# Fitting a minibinder to a stress-response A/B barrel protein

How can a small helical protein cover exposed hydrophobic side chains when charged groups lie all around them? Burying a nonpolar surface is favorable, but taking water away from a nearby carboxylate is costly unless a polar partner replaces it. This site on a bacterial stress-response A/B barrel domain-containing protein poses that problem, with a leucine, a proline and a phenylalanine set among acidic residues and a few basic ones.

Target sequence: MIRHCVFIRFKPTISPAYKAELFNEIDSLKDRLPGMAAVHIGTNVSPEEGMDKGFGDGFIVDFEDSFSRDAYLADPEHRETGARLVAAAEGGIAGILVYDLETDD

Starting binder, 87 residues: SALSEEESLAEIREVLRRRLPALAARDAARVERIARELYAGFRALAEGAPERSGPEPTEDEERRFAQRYAELRLEKDPEYRRLLAEQ

This is the structural model for those sequences.
């Protein structure tokens, strides 16, 4: 399994409603793209203050394998939503942290 | 691609036989037409994948992707959902 983690430092002008819109677009891809086992959306709830570096919002997509993750990354609808995420992030790509974990499950 | 067309079709046909057993028994030609339509959609997604610096997909990965694609289409496409309900 691949856990595709995306954490975002949004510009301060981005509304909660627009964040939800972007994240729901990502979630909806699971209805069309095979191998998206789960989508987890949320905000940082860690009690370890000061450790998130401002990356307070994000999502995790659990992929069955790397092939499914790569098909998602190449998908035109994903690319369009991804471009809007970059535009909404503080400093563009500097405000987006991507980390993929490979797990046994 | 790690699979040939026939290998991918074999995976899709197996899903269709399992999920649409009454249709497969009664109208094999229709099951074959569905298999080829699903194969075309699977190829479109799989061909979108490959601008990678990493390793090529394995046969097992591509096989599972084809199977999951067929299952997803049967569950989400209104036409195929109707066929499932008729089994």
């Amino acid at each position: 399994m691949i856990r595709h983690c995306v954490f975002i430092r949004f510009k301060p002008t981005i509304s909660p409603a627009y964040k939800a819109e972007l994240f729901n677009e990502i979630d909806s891809l699971k209805d069309r793209l095979p191998g998206m086992a789960a989508v987890h959306i949320g905000t940082n709830v860690s009690p370890e203050e000061g450790m998130d570096k401002g990356f307070g919002d994000g999502f995790i997509v659990d992929f069955e394998d790397s092939f499914s993750r790569d098909a998602y990354l190449a998908d035109p609808e994903h690319r369009e939503t991804g471009a809007r995420l970059v535009a909404a992030a503080e400093g563009g790509i500097a405000g987006i942290l991507v980390y993929d974990l490979e797990t046994d499950d | 691609s790690a699979l040939s067309e026939e290998e991918s079709l074999a995976e899709i046909r197996e899903v269709l036989r399992r999920r649409l057993p009454a249709l497969a028994a009664r109208d094999a030609a229709r099951v074959e037409r569905i298999a080829r339509e699903l194969y075309a959609g699977f190829r479109a997604l799989a061909e979108g994948a490959p601008e990678r610096s990493g390793p090529e997909p394995t046969e097992d990965e591509e096989r599972r992707f084809a199977q999951r694609y067929a299952e997803l289409r049967l569950e989400k496409d209104p036409e195929y959902r109707r066929l499932l309900a008729e089994q």

All structures and effects on binding described here are computed, and none has been measured at the bench.

The binder meets the site with helices 3 and 4 and the loop between them. Every change is made in the binder, and each design is compared with its parent, the best design so far.

## 1. E62Y

Binder E62, on helix 4, lies against target F67. What happens when tyrosine takes its place?

The design scores about level with the parent, and the change is not kept. Y62 still touches F67, and binder A49 and E61 gain packing, but binder R52 loses its salt bridge to target D70. These shifts may offset one another.

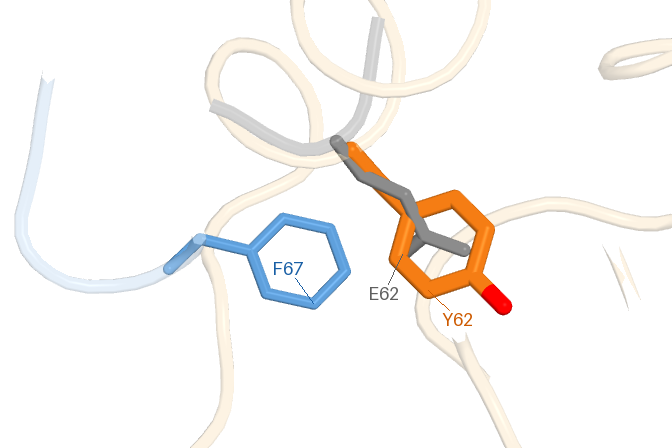
E62Y beside target F67, with the old side chain in gray, the new one in orange and the target in blue. The close-ups each come from a single predicted structure, whose polar contacts are dashed; some don't hold up in repeat predictions, and the text doesn't count them.

## 2. F65V

Binder F65, on helix 4, spans target P34, F67, S68 and A71. How does valine fare there?

It scores far below the parent, and the model finds no reliable placement for the binder. Valine is hydrophobic but short and branched at its β-carbon, so it probably cannot reach across this patch.

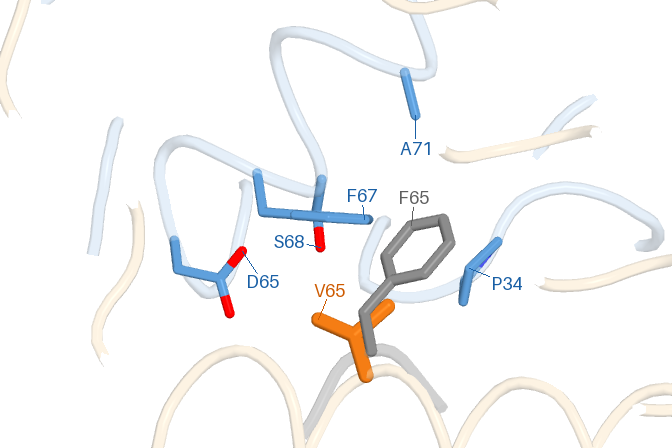
F65V with target P34, F67, S68 and A71.

## 3. R68K

Binder R68, on helix 4, touches target P34 and forms a salt bridge with target E64. What follows if lysine supplies the charge?

The change is predicted to impair binding, and the binder's position becomes uncertain. Charge alone seems insufficient: arginine's flat guanidinium group may combine packing and hydrogen bonding in a way that lysine's amine cannot.

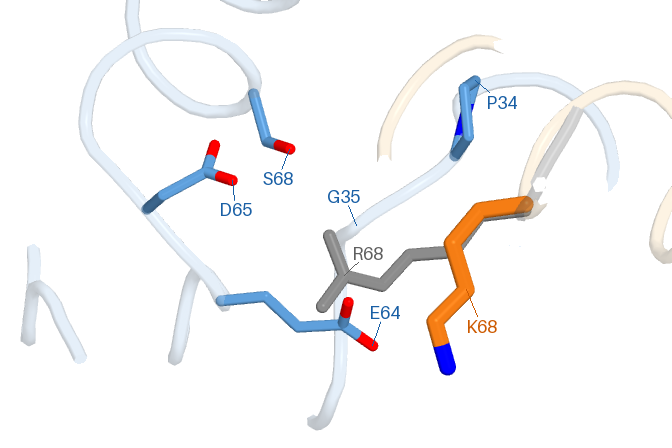
R68K near target P34, E64 and D65.

## 4. R52K/R68H

Binder R52, on helix 3, pairs with target D70, as binder R68 does with target E64. What do lysine and histidine do in their places?

The design scores below the parent and has no well-defined docking. Histidine is shorter than arginine and mostly neutral, so it plausibly forfeits the E64 salt bridge, although R52K may also contribute.

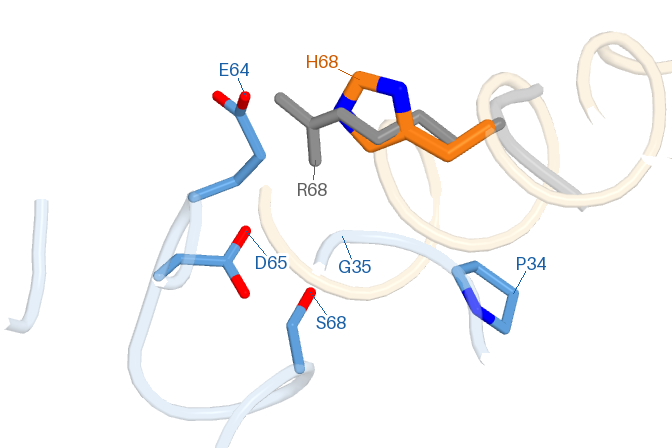
R68H near target P34, E64 and D65.

## 5. L72F

Binder L72, on helix 4, rests on target L33 and P34. How does phenylalanine compare?

The modelled interface deteriorates sharply, leaving no trustworthy contacts to inspect. Both residues are hydrophobic, so the likely issue is shape, with the rigid ring fitting poorly where leucine sits.

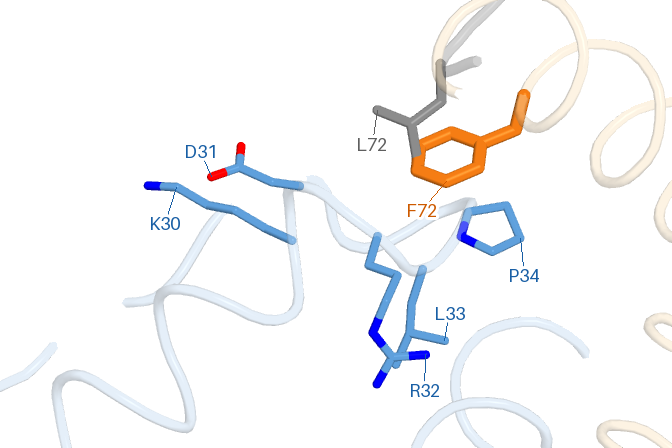
L72F beside target D31, R32, L33 and P34.

## 6. E61R/L72S

On helix 4, binder E61 touches target D65, while L72 covers target L33 and P34. What comes of reversing the first residue's charge and making the second a serine?

The pair is predicted to impair binding severely, and no dependable complex emerges. Arginine might suit the acidic D65, so the loss of leucine's nonpolar surface is the likelier cause, though the effects are not separated.

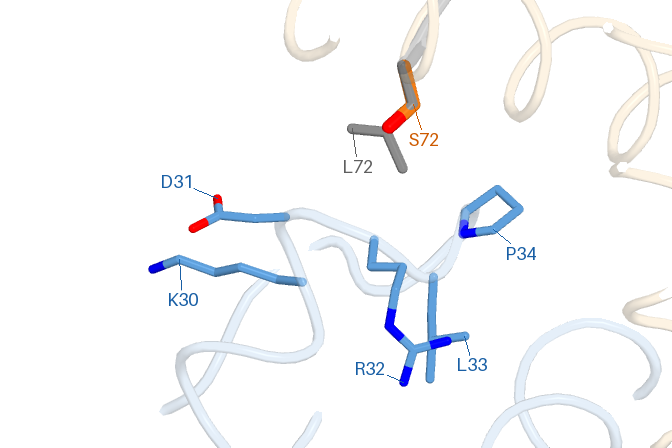
L72S overlaid on the parent's pose, with target D31, R32, L33 and P34.

## 7. A49Y/E61R

Binder A49, on helix 3, sits against target D70, and binder E61 against target D65. What is the effect of tyrosine at 49 with arginine at 61?

This design scores far below the parent, with its placement unresolved. Tyrosine may crowd a close approach between helices, but E61R could also be responsible.

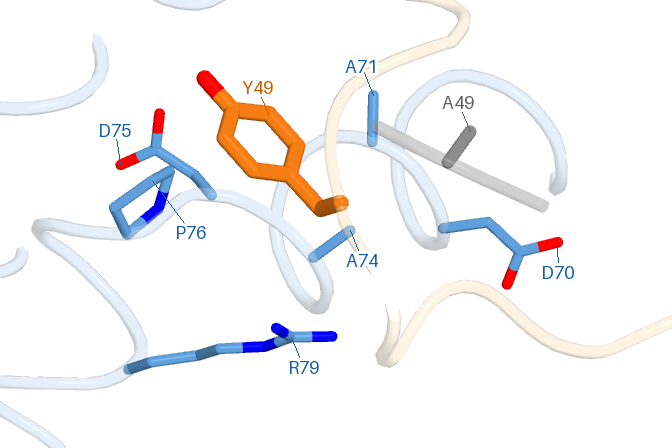
A49Y overlaid on the parent's pose, with target D70, A71, A74 and R79.

## 8. R52E/L72F

Binder R52 bridges to target D70, and binder L72 meets target L33 and P34. What happens with glutamate and phenylalanine in their places?

The modelled interface deteriorates greatly, and no clear arrangement remains. E52 could repel D70, but L72F causes a large drop by itself, so the cost of the charge reversal is unknown.

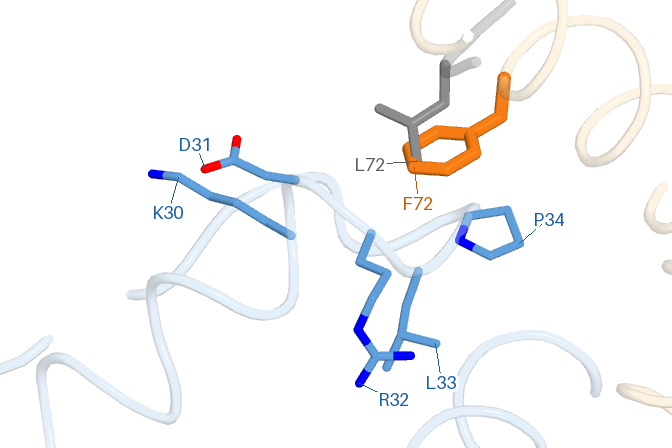
L72F with target R32, L33 and P34.

## 9. A46I/F65I

Binder A46, on helix 3, only grazes target F67, whereas binder F65 covers target P34, F67, S68 and A71. How does isoleucine do at both positions?

It scores far below the parent and yields no reliable docking. Isoleucine shares valine's β-branching, which suggests the same difficulty at 65, although A46I is not tested alone.

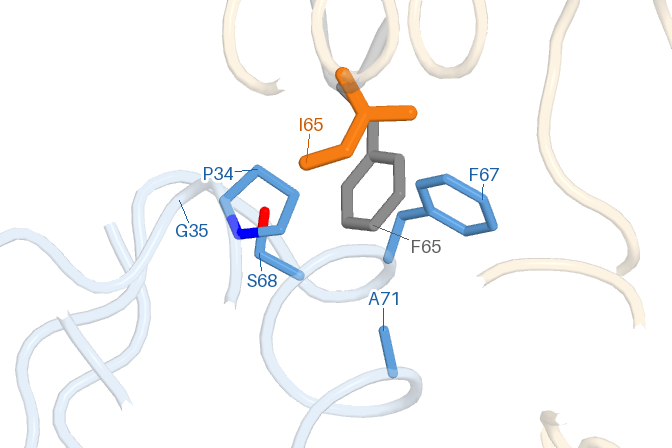
F65I with target P34, F67, S68 and A71.

## 10. L45M/K76T

Binder L45, on helix 3, touches target L33, and binder K76, on helix 4, forms a salt bridge with target D31. What do methionine and threonine bring?

Together they are predicted to impair binding greatly, leaving the bound geometry uncertain. Threonine cannot form the salt bridge and methionine may pack differently; either could account for the drop.

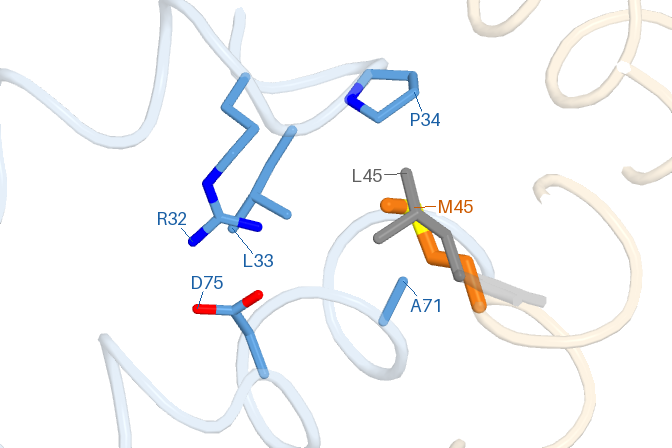
L45M near target L33, P34 and A71.

## 11. E61K/F65G

Binder E61 adjoins target D65, and binder F65 lies across the patch around target P34 and F67. What results from lysine and glycine here?

The design falls far below the parent, without a convincing placement. Glycine removes the side chain and tends to destabilize helices, which probably outweighs any attraction between K61 and D65, though neither change is isolated.

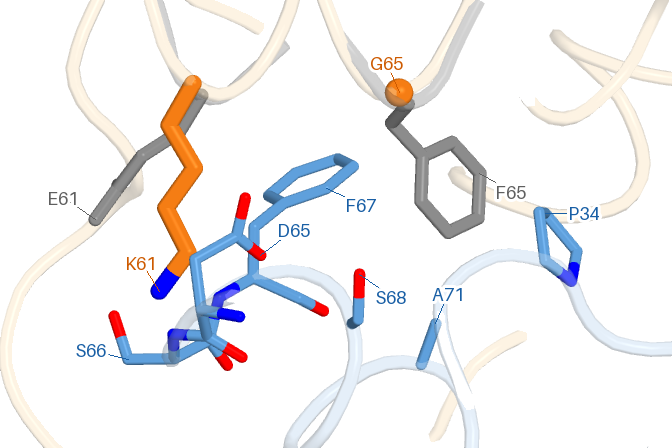
E61K/F65G overlaid on the parent's pose, with target P34, D65, F67 and S68.

## 12. A46K

Binder A46 lies at the fringe of target F67. What does a lysine do from there?

Predicted binding is essentially unchanged, so the parent stays. K46 now lies against F67, as does binder F42, and the backbone of binder G48 hydrogen-bonds to target R79. Binder R52 and R68 lose packing on their acidic partners, perhaps cancelling the gains.

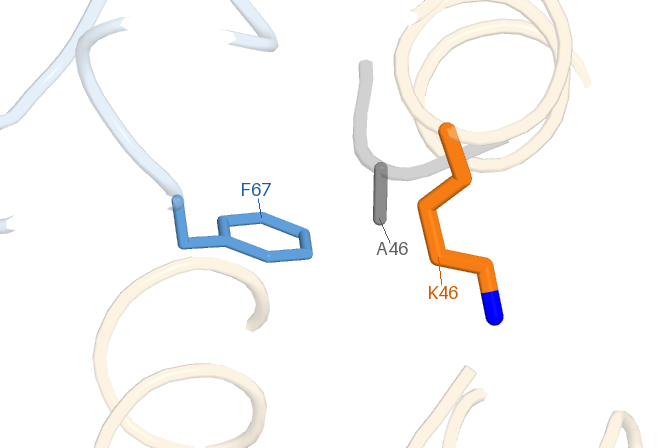
A46K beside target F67.

## 13. E61Q/L72S

Binder E61 contacts target D65, and binder L72 contacts target L33 and P34. How does glutamine at 61 fare alongside serine at 72?

The modelled interface deteriorates severely, and the binder cannot be placed with assurance. Both designs containing S72 drop steeply despite different residues at 61, which points toward the missing leucine.

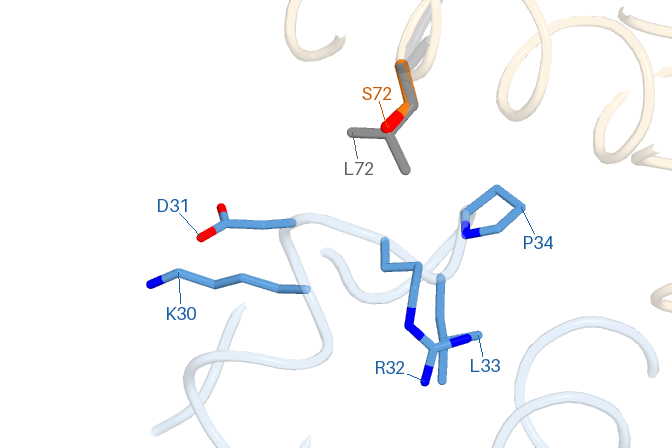
L72S overlaid on the parent's pose, near target R32, L33 and P34.

## 14. R52Q/E61Q

The parent is still the starting binder, whose R52 pairs with target D70 and whose E61 touches target D65. What happens when both become glutamine?

The design scores above the parent and replaces it. Q52 gives up the salt bridge but lies against target D70, L73 and A74. Q61 touches target D65 and F67, and binder A49 also reaches F67. Removing a negative charge beside D65 may relieve repulsion, while Q52 may fit more snugly; the credit belongs to the pair.

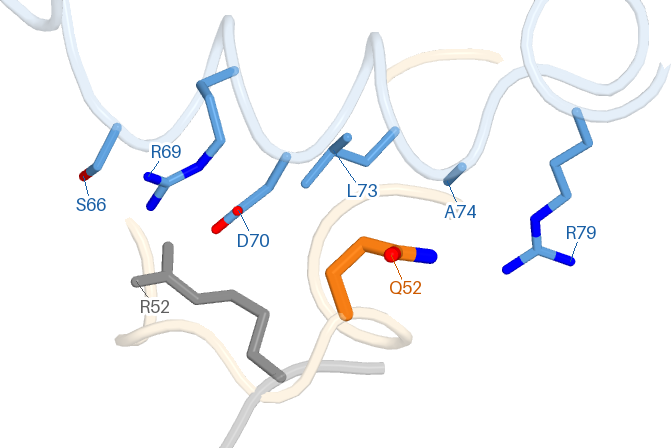
R52Q with target D70, L73, A74 and R79.

## 15. P50I

Binder P50, in helix 3, has no persistent contact with the target. What follows from making it isoleucine?

The change is predicted to improve binding greatly and is carried forward. I50 meets target F67, and new hydrogen bonds join binder Q52 to target R79 and binder Q61 to target S66, though some packing elsewhere is lost. Proline lacks the backbone NH used in helical hydrogen bonds, so replacing it may let the helix present its neighbors better.

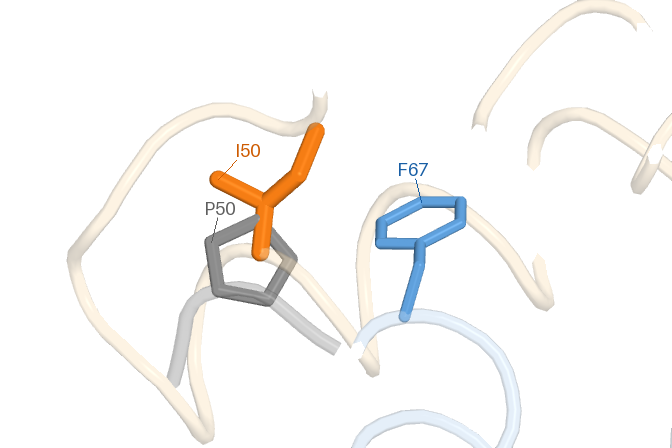
P50I beside target F67.

## 16. F65L/A70L

Binder F65 still covers target P34, F67, S68 and A71, while binder A70, also on helix 4, has no lasting target contact. How does leucine do at both?

The design scores about the same as the parent and is set aside. L65 keeps all of those partners except A71, and L70 stays off the interface. A ring therefore seems unnecessary at 65: leucine branches farther from the backbone than valine or isoleucine and may reach well enough.

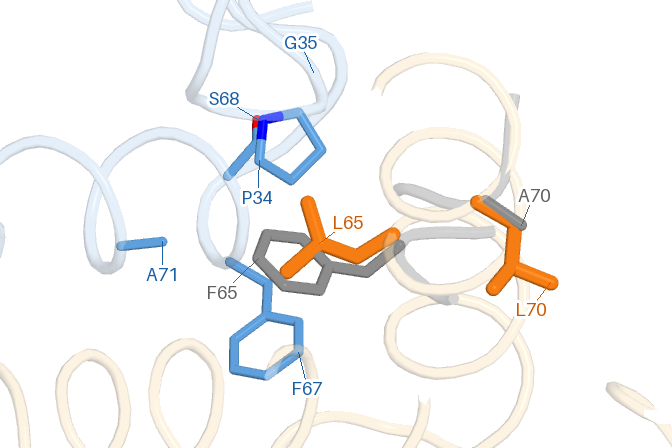
F65L/A70L with target P34, F67, S68 and A71.

## 17. L3M/A46F

Binder L3 lies in a loop outside the interface, and binder A46 now rests on target F67. What do methionine and phenylalanine do here?

The modelled interface deteriorates markedly. F46 touches F67 and M3 remains uninvolved, but binder A49 loses target D70 and binder F65 loses target S68. The ring may wedge the surfaces apart where a flexible lysine could bend away, although a contribution from L3M is not excluded.

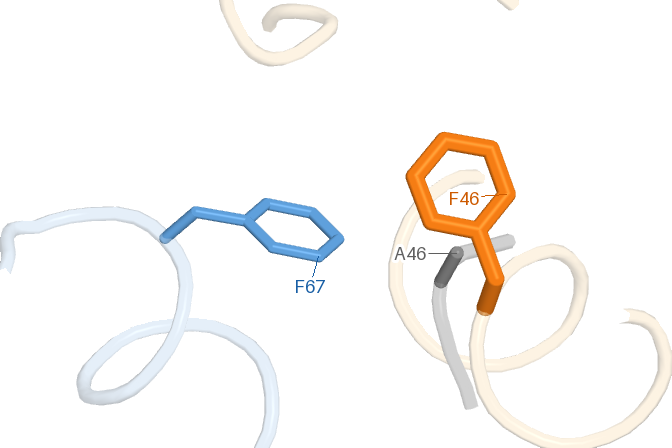
A46F beside target F67.

## 18. P55R/F65M

Binder P55, in the loop between helices 3 and 4, has no regular target partner; binder F65 touches target P34, F67, S68 and A71. What comes of arginine and methionine?

The modelled interface improves, and this design becomes the parent. R55 forms a salt bridge with target D70, despite lying near the like-charged target R69. M65 retains P34, F67 and S68, while binder L45 loses target L33 and binder I50 loses F67. The new charge pair and methionine's flexible reach could each help, but neither is tested alone.

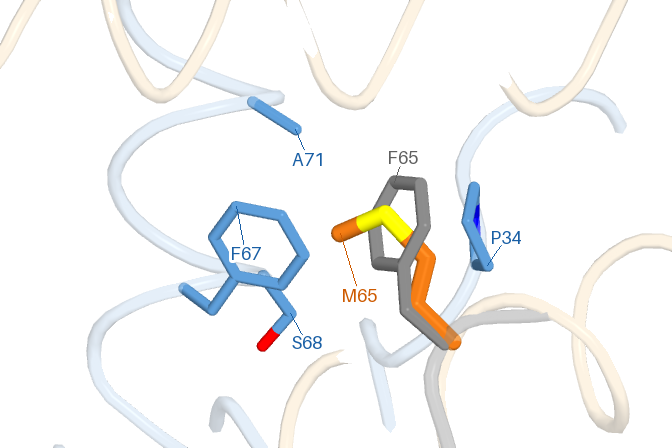
F65M with target P34, F67, S68 and A71.

## 19. L45I/A49Y

Binder L45 now touches target P34, and binder A49 sits against target F67, D70 and A71. How do isoleucine and tyrosine compare?

The design scores far below the parent, which is retained. I45 adds target L33 and Y49 keeps alanine's partners, but binder Q52 loses its hydrogen bond to target R79 and binder S53 leaves target D70. As suspected in design 7, tyrosine may hold helix 3 away, though L45I could share the blame.

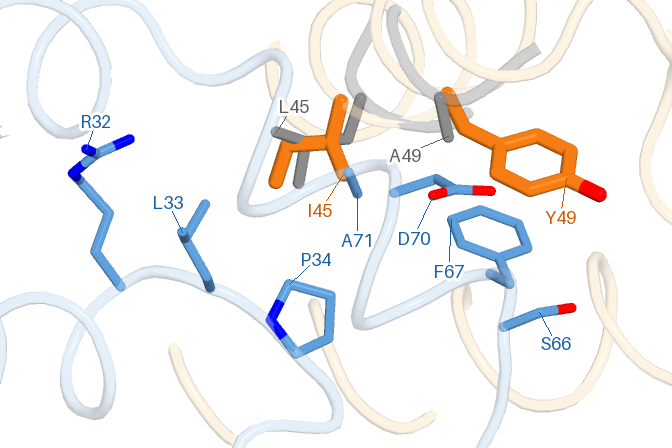
L45I/A49Y with target L33, P34, F67, D70 and A71.

## What this target asks of a binder

Design 18 is the best overall. It carries P50I/R52Q/P55R/E61Q/F65M, scores far above the start and has a confidently predicted interface.

Its sequence: SALSEEESLAEIREVLRRRLPALAARDAARVERIARELYAGFRALAEGAIEQSGREPTEDQERRMAQRYAELRLEKDPEYRRLLAEQ

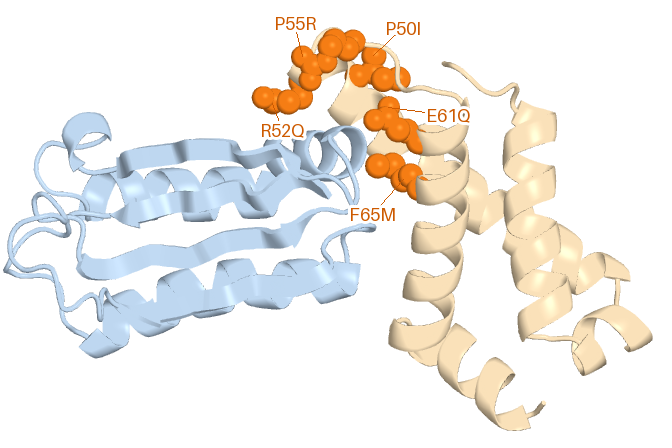
The whole final complex, with the target in pale blue, the binder in pale orange and side chains that differ from the start as orange spheres.

The predictions favor well-fitted hydrophobic cover for target L33, P34 and F67. At binder position 65 this means methionine, phenylalanine or leucine, avoiding glycine and β-branched residues. At 72 it means leucine over phenylalanine or serine. Along helix 3, they favor keeping L45, using isoleucine instead of proline at 50, and keeping aromatic rings out of 46 and 49, where alanine serves.

Around that center, the favored design pairs binder R55, R64, R68 and K76 with target D70, D65, E64 and D31, respectively, and arginine is preferred to lysine at 68. At binder positions 52 and 61, the predictions favor a pair of neutral glutamines, which hydrogen-bond to target R79 and S66.